Mutating a minibinder against quinol monooxygenase YgiN

The target is quinol monooxygenase YgiN from Actinomycetes: MYSLYGFVTPAPGMRSELREVLLSLVAPSRAEPGNVEYHLHEEDDGRFFLYEVWRGDADFAAHMETPHMTGFARRAGDLIAGAPEAYHGRMISPPVSVRAPV

The starting minibinder has 74 residues: QRKRRILRAWILFLIEYYGEKIAGRVNDLSDEELDELIERVAPAALEIMKNKGIDVTLEEIKAEAREIYERRFR

Here is the predicted structure of the unmutated complex.
């Protein structure tokens, strides 16, 4: 599996708008066939980050080509300060099993 | 080849991001606007990759960004 932490800092005055835009990415990203995990976080000082897990790096590349991600990239020009930060890795611990409903 | 796929994915994101910041659009940039775009995109892409096991120069990243732009946005 391919995983990343992606960080974005809101531009001055854009914290609430950035939160809403980032929240809007969660459902369509989780609906992508290659997505394993997609979890948005807000830090106390207003920086946001996503913890993402994809079946493979090709699935992350496909994610970045989706209309919801290209649309975000264009809006991010007014919403975030500077470029995103990212840390990429191969997930070497197994995922936690989810107990199925009975 | 995995790391090159990730580099291209970030270049695509950064083209959209900086196209909005520079010109308010990504399509049909002038030659001057495209040159400015590439000068923003390439250093940012290099920083995101942190040169982790990819033997690419800044000039190679600029060439890749120009190729992606011409293919996707012209």
């Amino acid at each position: 599996m391919y995983s990343l932490y992606g960080f974005v800092t809101p531009a001055p005055g854009m914290r609430s708008e950035l939160r809403e835009v980032l929240l809007s990415l969660v459902a369509p990203s989780r609906a992508e066939p290659g997505n394993v995990e997609y979890h948005l976080h807000e830090e106390d000082d207003g920086r946001f980050f996503l913890y993402e897990v994809w079946r493979g790096d090709a699935d992350f590349a496909a994610h970045m080509e989706t209309p919801h991600m290209t649309g975000f990239a264009r809006r991010a020009g007014d919403l975030i300060a500077g470029a995103p930060e990212a840390y990429h890795g191969r997930m070497i611990s197994p995922p936690v099993s989810v107990r199925a409903p009975v | 080849q995995r790391k090159r796929r990730i580099l291209r994915a970030w270049i695509l994101f950064l083209i959209e991001y900086y196209g909005e910041k520079i010109a308010g659009r990504v399509n049909d940039l002038s030659d001057e606007e495209l040159d400015e775009l590439i000068e923003r995109v390439a250093p940012a892409a290099l920083e995101i990759m942190k040169n982790k096991g990819i033997d690419v120069t800044l000039e190679e990243i600029k060439a890749e960004a120009r190729e992606i732009y011409e293919r996707r946005f012209r």

Every structure and every effect on binding described here is a computed prediction, not a measurement.

1. Problem: Tyr17, in the binder's first helix, lies against target Ala76, Gly77, Ile80 and Gly82 and hydrogen-bonds to the Gly82 backbone. What does Y17R do? Solution: The mutant scores level with the starting design, which remains the parent sequence. Arg17 keeps the hydrogen bond but packs only against Ala76, and binder Phe13 loses target Pro84. An aromatic ring seems dispensable at position 17.

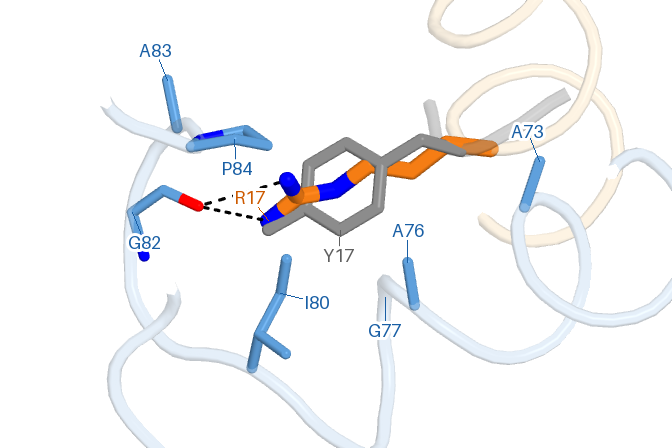
Y17R near target Ala76, Gly77, Ile80 and Gly82, with the old side chain gray, the new one orange and target residues blue. Only one of the repeated predictions is pictured each time, with dashes for its possible hydrogen bonds; only those that persist from model to model count as bonds in the text.

2. Problem: Lys52, in the binder's second helix, has no lasting contact with the target. Can K52A matter? Solution: The mutant is predicted to bind more tightly and becomes the parent sequence. Ala52 rests on target His88, binder Asn51 replaces Lys50 against target Tyr87, and binder Ile6 loses target Phe60. A small, uncharged side chain probably lets this helix settle against the target's strand.

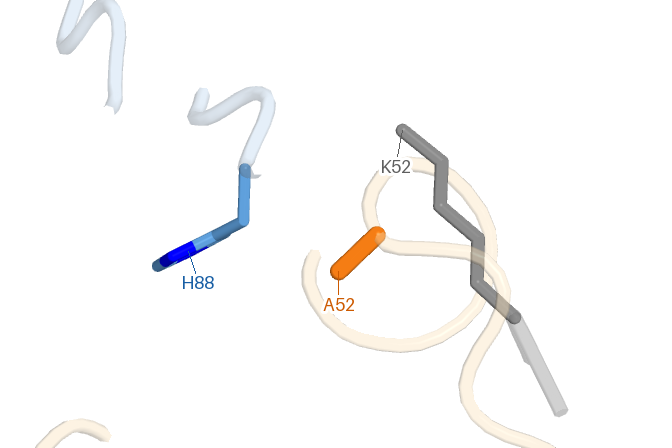
K52A beside target His88, with the old binder laid onto the new pose.

3. Problem: Binder Trp10 touches target Phe60, Met64, Pro84 and Ala86 and hydrogen-bonds to His88. Binder Tyr17 covers the target patch around Gly77, and binder Glu20 meets target Arg74. How do W10M, Y17F and E20I fare together? Solution: They rank worse and are dropped. Met10 retains only Phe60. Phe17 gives up the Gly82 hydrogen bond but reaches Pro84, Ile20 adds Gly77, and binder Lys21 bonds to the backbone of target Ile80. Losing the broad indole ring is a plausible cause, though no mutation is isolated.

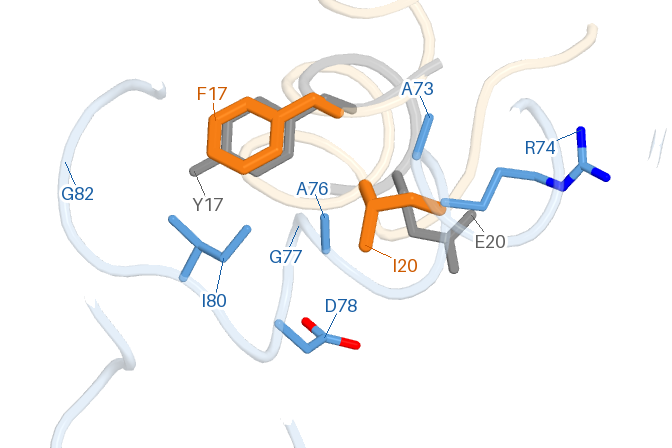
Y17F and E20I near target Arg74, Ala76, Gly77 and Ile80.

4. Problem: Binder Ile6 sits against target Tyr2 and Asp57, binder Tyr18 grazes target Ala83, and Arg72 in the binder's third helix forms a salt bridge with target Glu65. What follows from I6H, Y18R and R72K? Solution: The modelled interface deteriorates sharply, so the parent sequence stays. His6 hydrogen-bonds to Tyr2 but leaves Asp57, Arg18 only brushes the target, and Lys72 keeps the salt bridge. Binder Arg5 also loses target Ala61. Added polarity at position 6 or 18 may be costly, but these modest contact changes hardly explain so large a drop.

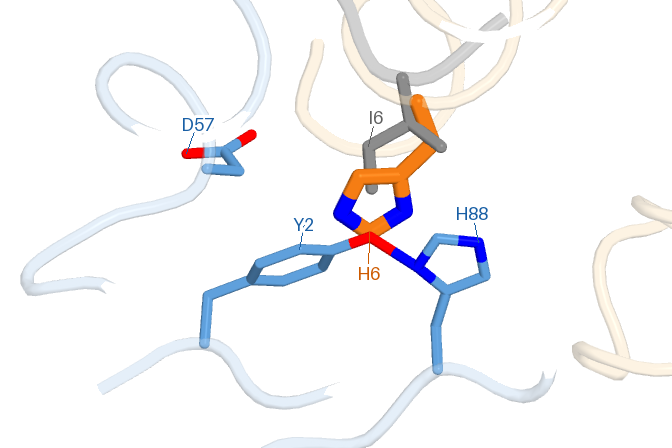
I6H with target Tyr2, Asp57 and His88.

5. Problem: Binder Tyr17 still contacts target Ala76, Gly77 and Ile80 and bonds to the Gly82 backbone. What should we expect of Y17M? Solution: It scores above the parent sequence and is carried forward. Met17 keeps Ala76, Gly77 and Ile80 while giving up Gly82 and its hydrogen bond. A flexible, nonpolar chain may fit this patch more comfortably than a rigid ring.

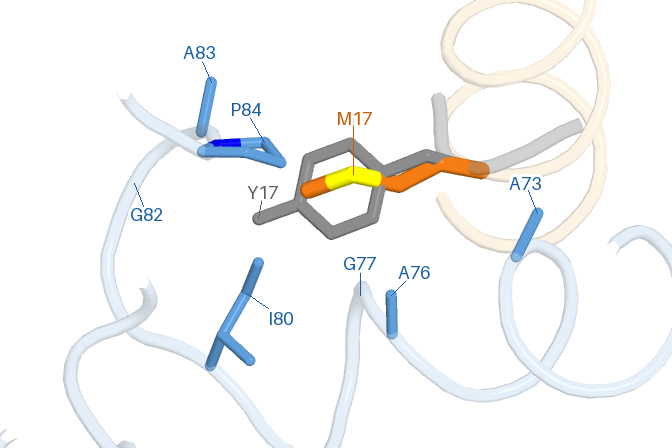
Y17M among target Ala76, Gly77, Ile80 and Gly82.

6. Problem: Arg2, at the start of the binder's first helix, leans on target Asp57. Does R2K change the prediction? Solution: The ranking hardly moves, and Arg2 stays. Lys2 touches the same aspartate, suggesting that either long, positive side chain suits this acidic neighbour.

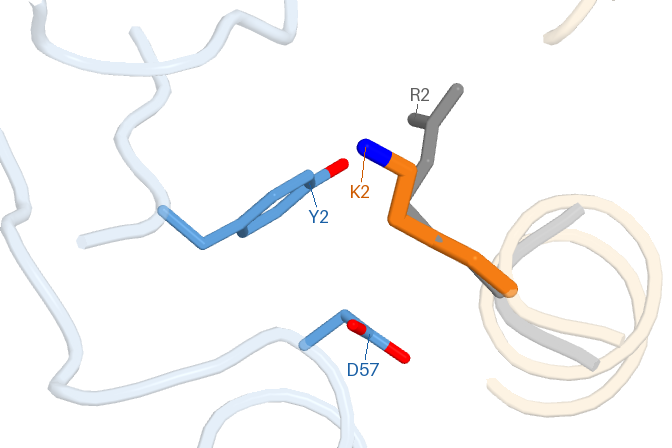
R2K near target Tyr2 and Asp57.

7. Problem: Binder Met17 lies on target Ala76, Gly77 and Ile80. How does M17F compare? Solution: This mutant is predicted to bind more weakly and is set aside. Phe17 keeps Ala76 and Gly77 but exchanges Ile80 for target Ala83, while binder Trp10 loses target Pro84. Phenylalanine may suffer from having neither methionine's flexibility nor the backbone hydrogen bond that tyrosine and arginine make.

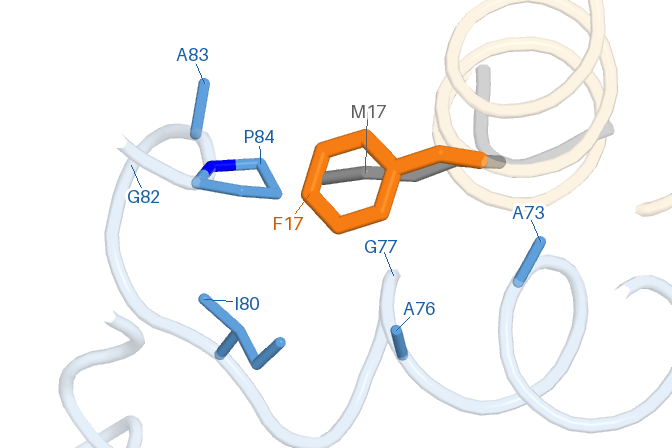
M17F with target Ala76, Gly77, Ile80 and Ala83.

8. Problem: Binder Lys3 has no stable partner on the target, binder Glu16 touches target Ala73 and forms a salt bridge with Arg74, and binder Met17 covers the target's Ile80 patch. What do K3R, E16L and M17Y do? Solution: Together they rank alongside the parent sequence, and none is kept. Arg3 remains unengaged, and Leu16 trades the salt bridge for packing across target Thr70, Ala73 and Arg74. Tyr17 regains the bond to target Gly82 but misses Ile80, and binder Ala9 loses target Phe60. Since tyrosine alone ranks below methionine, another mutation, perhaps E16L, may be compensating.

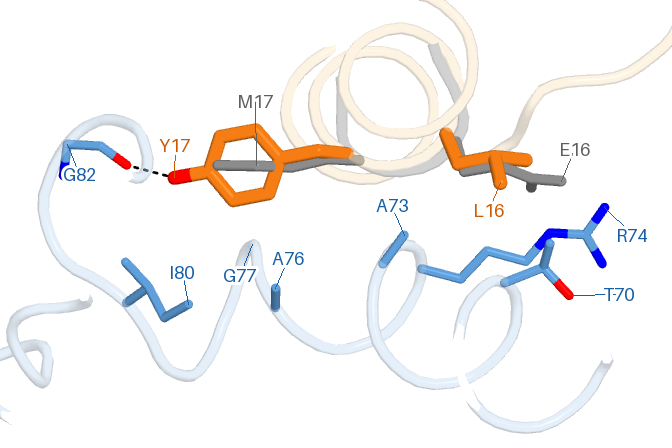
M17Y and E16L near target Thr70, Ala73, Arg74 and Gly82.

9. Problem: Asn27 sits in a binder loop and makes no persistent target contact. What comes of N27E? Solution: The modelled interface is essentially unchanged, and Asn27 stays. Glu27 finds no partner either, so the new charge presumably has little to act on.

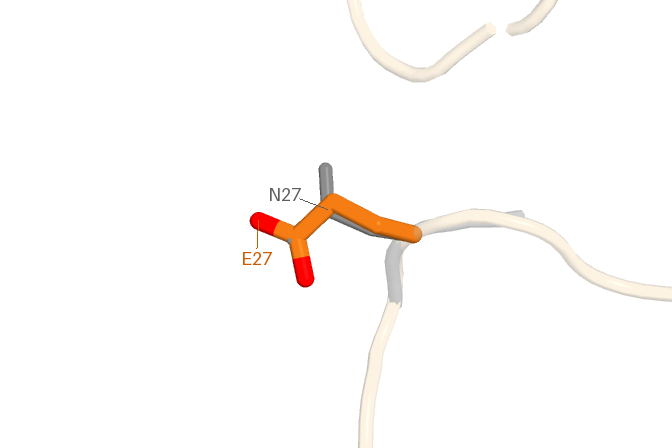
N27E, with no target residue close enough to be drawn.

10. Problem: Binder Trp10 spans target Phe60, Met64, Pro84, Ala86 and His88, hydrogen-bonding to the last. What happens with W10V alone? Solution: The mutation is expected to hurt and is discarded. Val10 holds no lasting contact with the target, and binder Phe13 loses target Met69. Nonpolar character alone appears insufficient, since valine is too short to bridge the target's helix and strand and its side chain cannot hydrogen-bond.

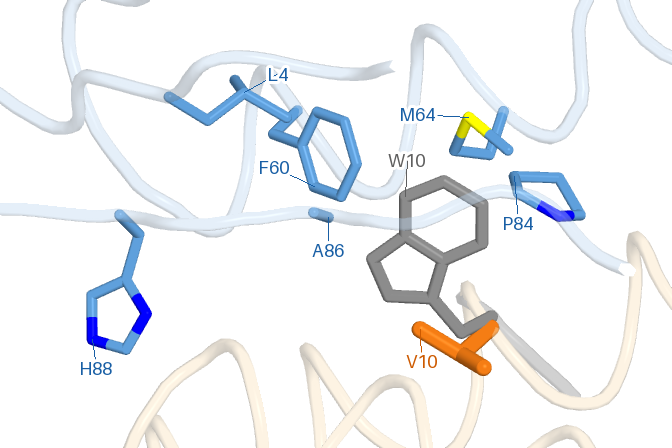
W10V among target Phe60, Met64, Pro84, Ala86 and His88.

11. Problem: Leu12, in the binder's first helix, rests against target Glu65. How does L12K score? Solution: It scores about the same as the parent sequence and is not adopted. Lys12 forms a salt bridge with Glu65, while binder Ala9 loses target Phe60. The ion pair may only just repay the lost packing and the cost of drawing charges away from water.

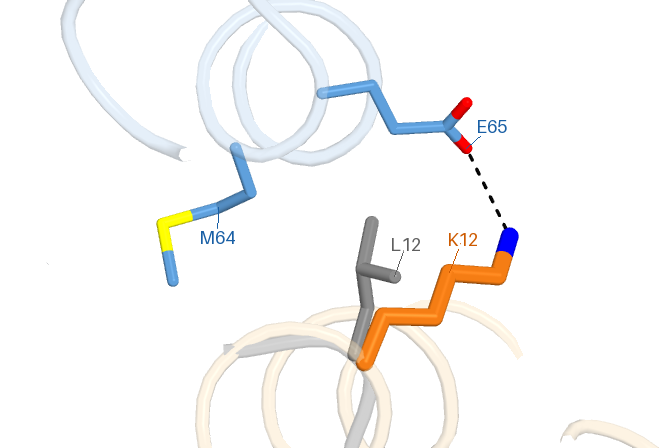
L12K beside target Met64 and Glu65.

12. Problem: Ala63, in the binder's third helix, does not engage the target. Does A63R make a difference? Solution: Predicted binding is much as before, so Ala63 remains. Even the long arginine makes no stable target contact, which probably explains the indifference.

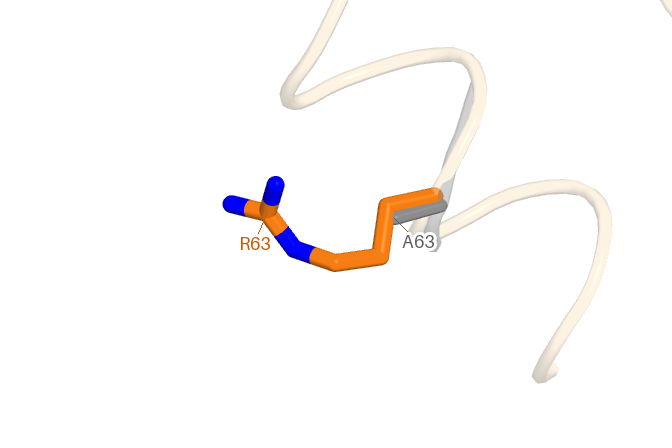
A63R, with no target residue near enough to show.

13. Problem: Binder Leu12 touches target Glu65, binder Met17 lies on target Ala76, Gly77 and Ile80, and binder Tyr18 skims target Ala83. Where do L12I, M17Y and Y18R leave us? Solution: The mutant scores far below the parent sequence and is rejected. Ile12 still meets Glu65, Tyr17 swaps Ile80 for the bond to target Gly82, and Arg18 stays at the fringe. Binder Arg5 and Ala9 lose packing against target Asp57 and Phe60, respectively. Y18R is shared with the steep fall in mutant 4, which makes it a suspect, but it is not tested alone.

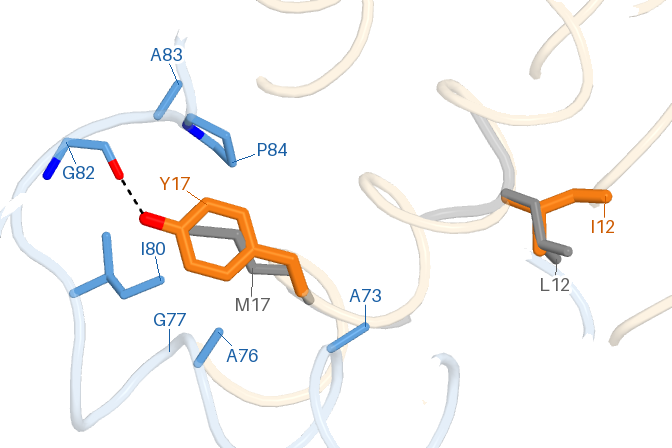
M17Y and L12I, with target Ala76, Gly77, Ile80 and Gly82.

14. Problem: Binder Arg5 lies along target Asp57, Ala58 and Ala61, with a salt bridge to Asp57. Binder Trp10 reaches from target Phe60 to His88, and binder Leu12 meets target Glu65. What about R5Y, W10D and L12H? Solution: Binding is predicted to be much weaker, and the parent sequence stands. Tyr5 keeps the packing without the salt bridge, Asp10 scarcely reaches Phe60 and His88, His12 stays on Glu65, and binder Glu16 gains target Thr70. A short, charged group in tryptophan's largely nonpolar site is a likely cause, though the lost salt bridge may contribute.

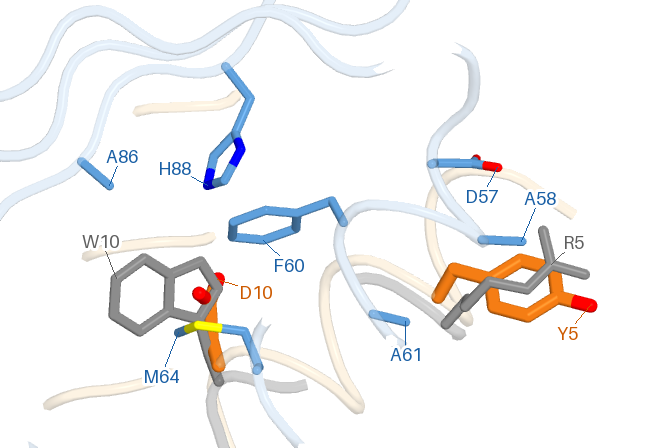
W10D and R5Y near target Asp57, Phe60, Met64 and His88.

15. Problem: Binder Leu12 contacts target Glu65, binder Glu16 touches target Ala73 and pairs with Arg74, and binder Glu20 also rests on Arg74. What do L12K, E16R and E20M bring? Solution: The modelled interface improves, and this mutant becomes the parent sequence. Lys12 and Arg16 both form salt bridges with Glu65. Arg16 also lies on target Thr70 and Ala73, although it is close to the like charge of Arg74. Met20 packs against Arg74, and binder Ala9 loses target Phe60. Because L12K alone is neutral, the gain probably needs E16R, E20M or both, possibly in concert with Lys12.

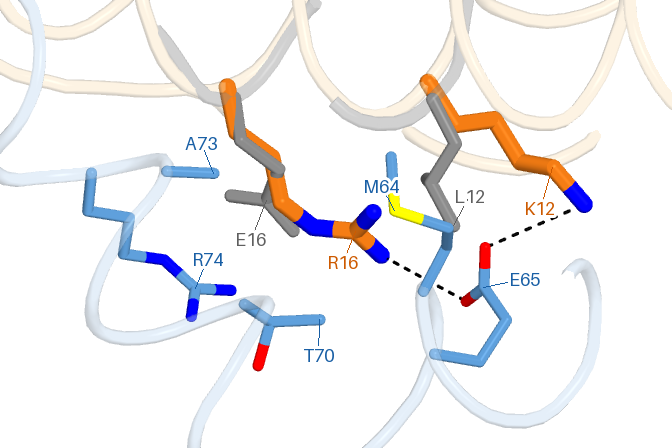
E16R and L12K with target Glu65, Thr70, Ala73 and Arg74.

16. Problem: Asn51, in the binder's second helix, sits against target Tyr87. What is the effect of N51G? Solution: The mutant ranks about equal to the parent sequence, which is retained. Gly51 only grazes target Ala86, Tyr87 and His88, while binder Ile6 gains target Asp57. The asparagine's contact seems to be worth little, or to be easily offset.

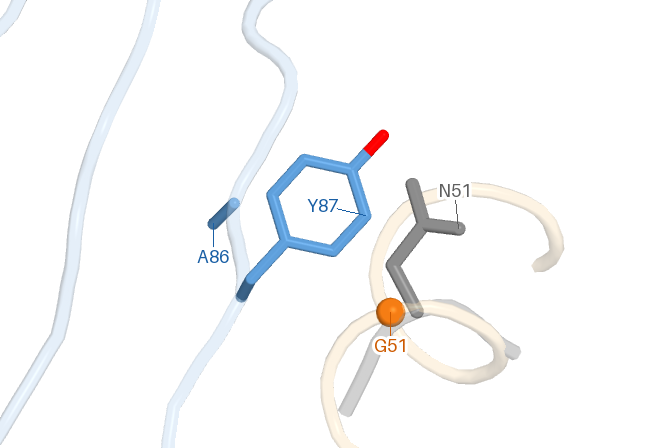
N51G beside target Ala86 and Tyr87.

The best design is mutant 15, which carries L12K, E16R, Y17M, E20M and K52A. It ranks far better than the starting design, and its interface is predicted with confidence.

Its sequence is: QRKRRILRAWIKFLIRMYGMKIAGRVNDLSDEELDELIERVAPAALEIMKNAGIDVTLEEIKAEAREIYERRFR

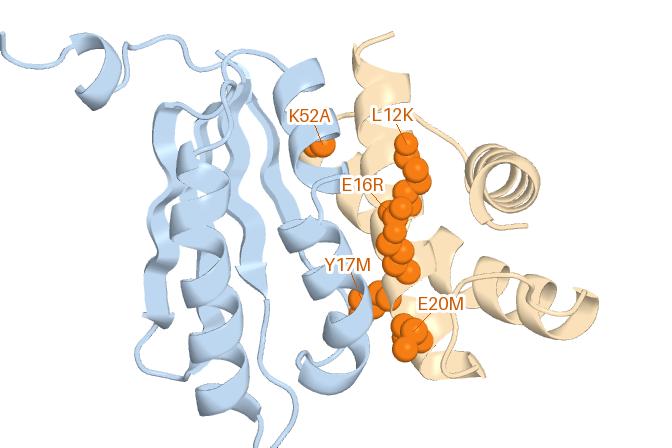
The whole final complex, with the target pale blue, the binder pale orange and side chains that differ from the start as orange spheres.

What, then, does this target want from a binder? The predictions favor a first helix with a nonpolar centre. Binder Trp10 spans target Phe60, Met64, Pro84 and Ala86 and hydrogen-bonds to His88. It is flanked by binder Ile6, Ala9 and Phe13, although the last two are never varied. At binder position 17, flexible methionine is preferred to tyrosine or phenylalanine against target Ala76, Gly77 and Ile80. At position 52, small alanine is preferred to lysine beside target His88.

Around that centre, the favored design sets positive side chains against the target's acids, with binder Arg5 at Asp57 and binder Lys12 and Arg16 at Glu65, and lays binder Met20 on target Arg74. The gain at positions 12, 16 and 20 is seen only as a set. The predictions argue against a smaller or charged residue at position 10 and against phenylalanine at 17. Less certainly, because they appear only alongside other mutations, arginine at 18, histidine at 6 and tyrosine at 5 are also best avoided.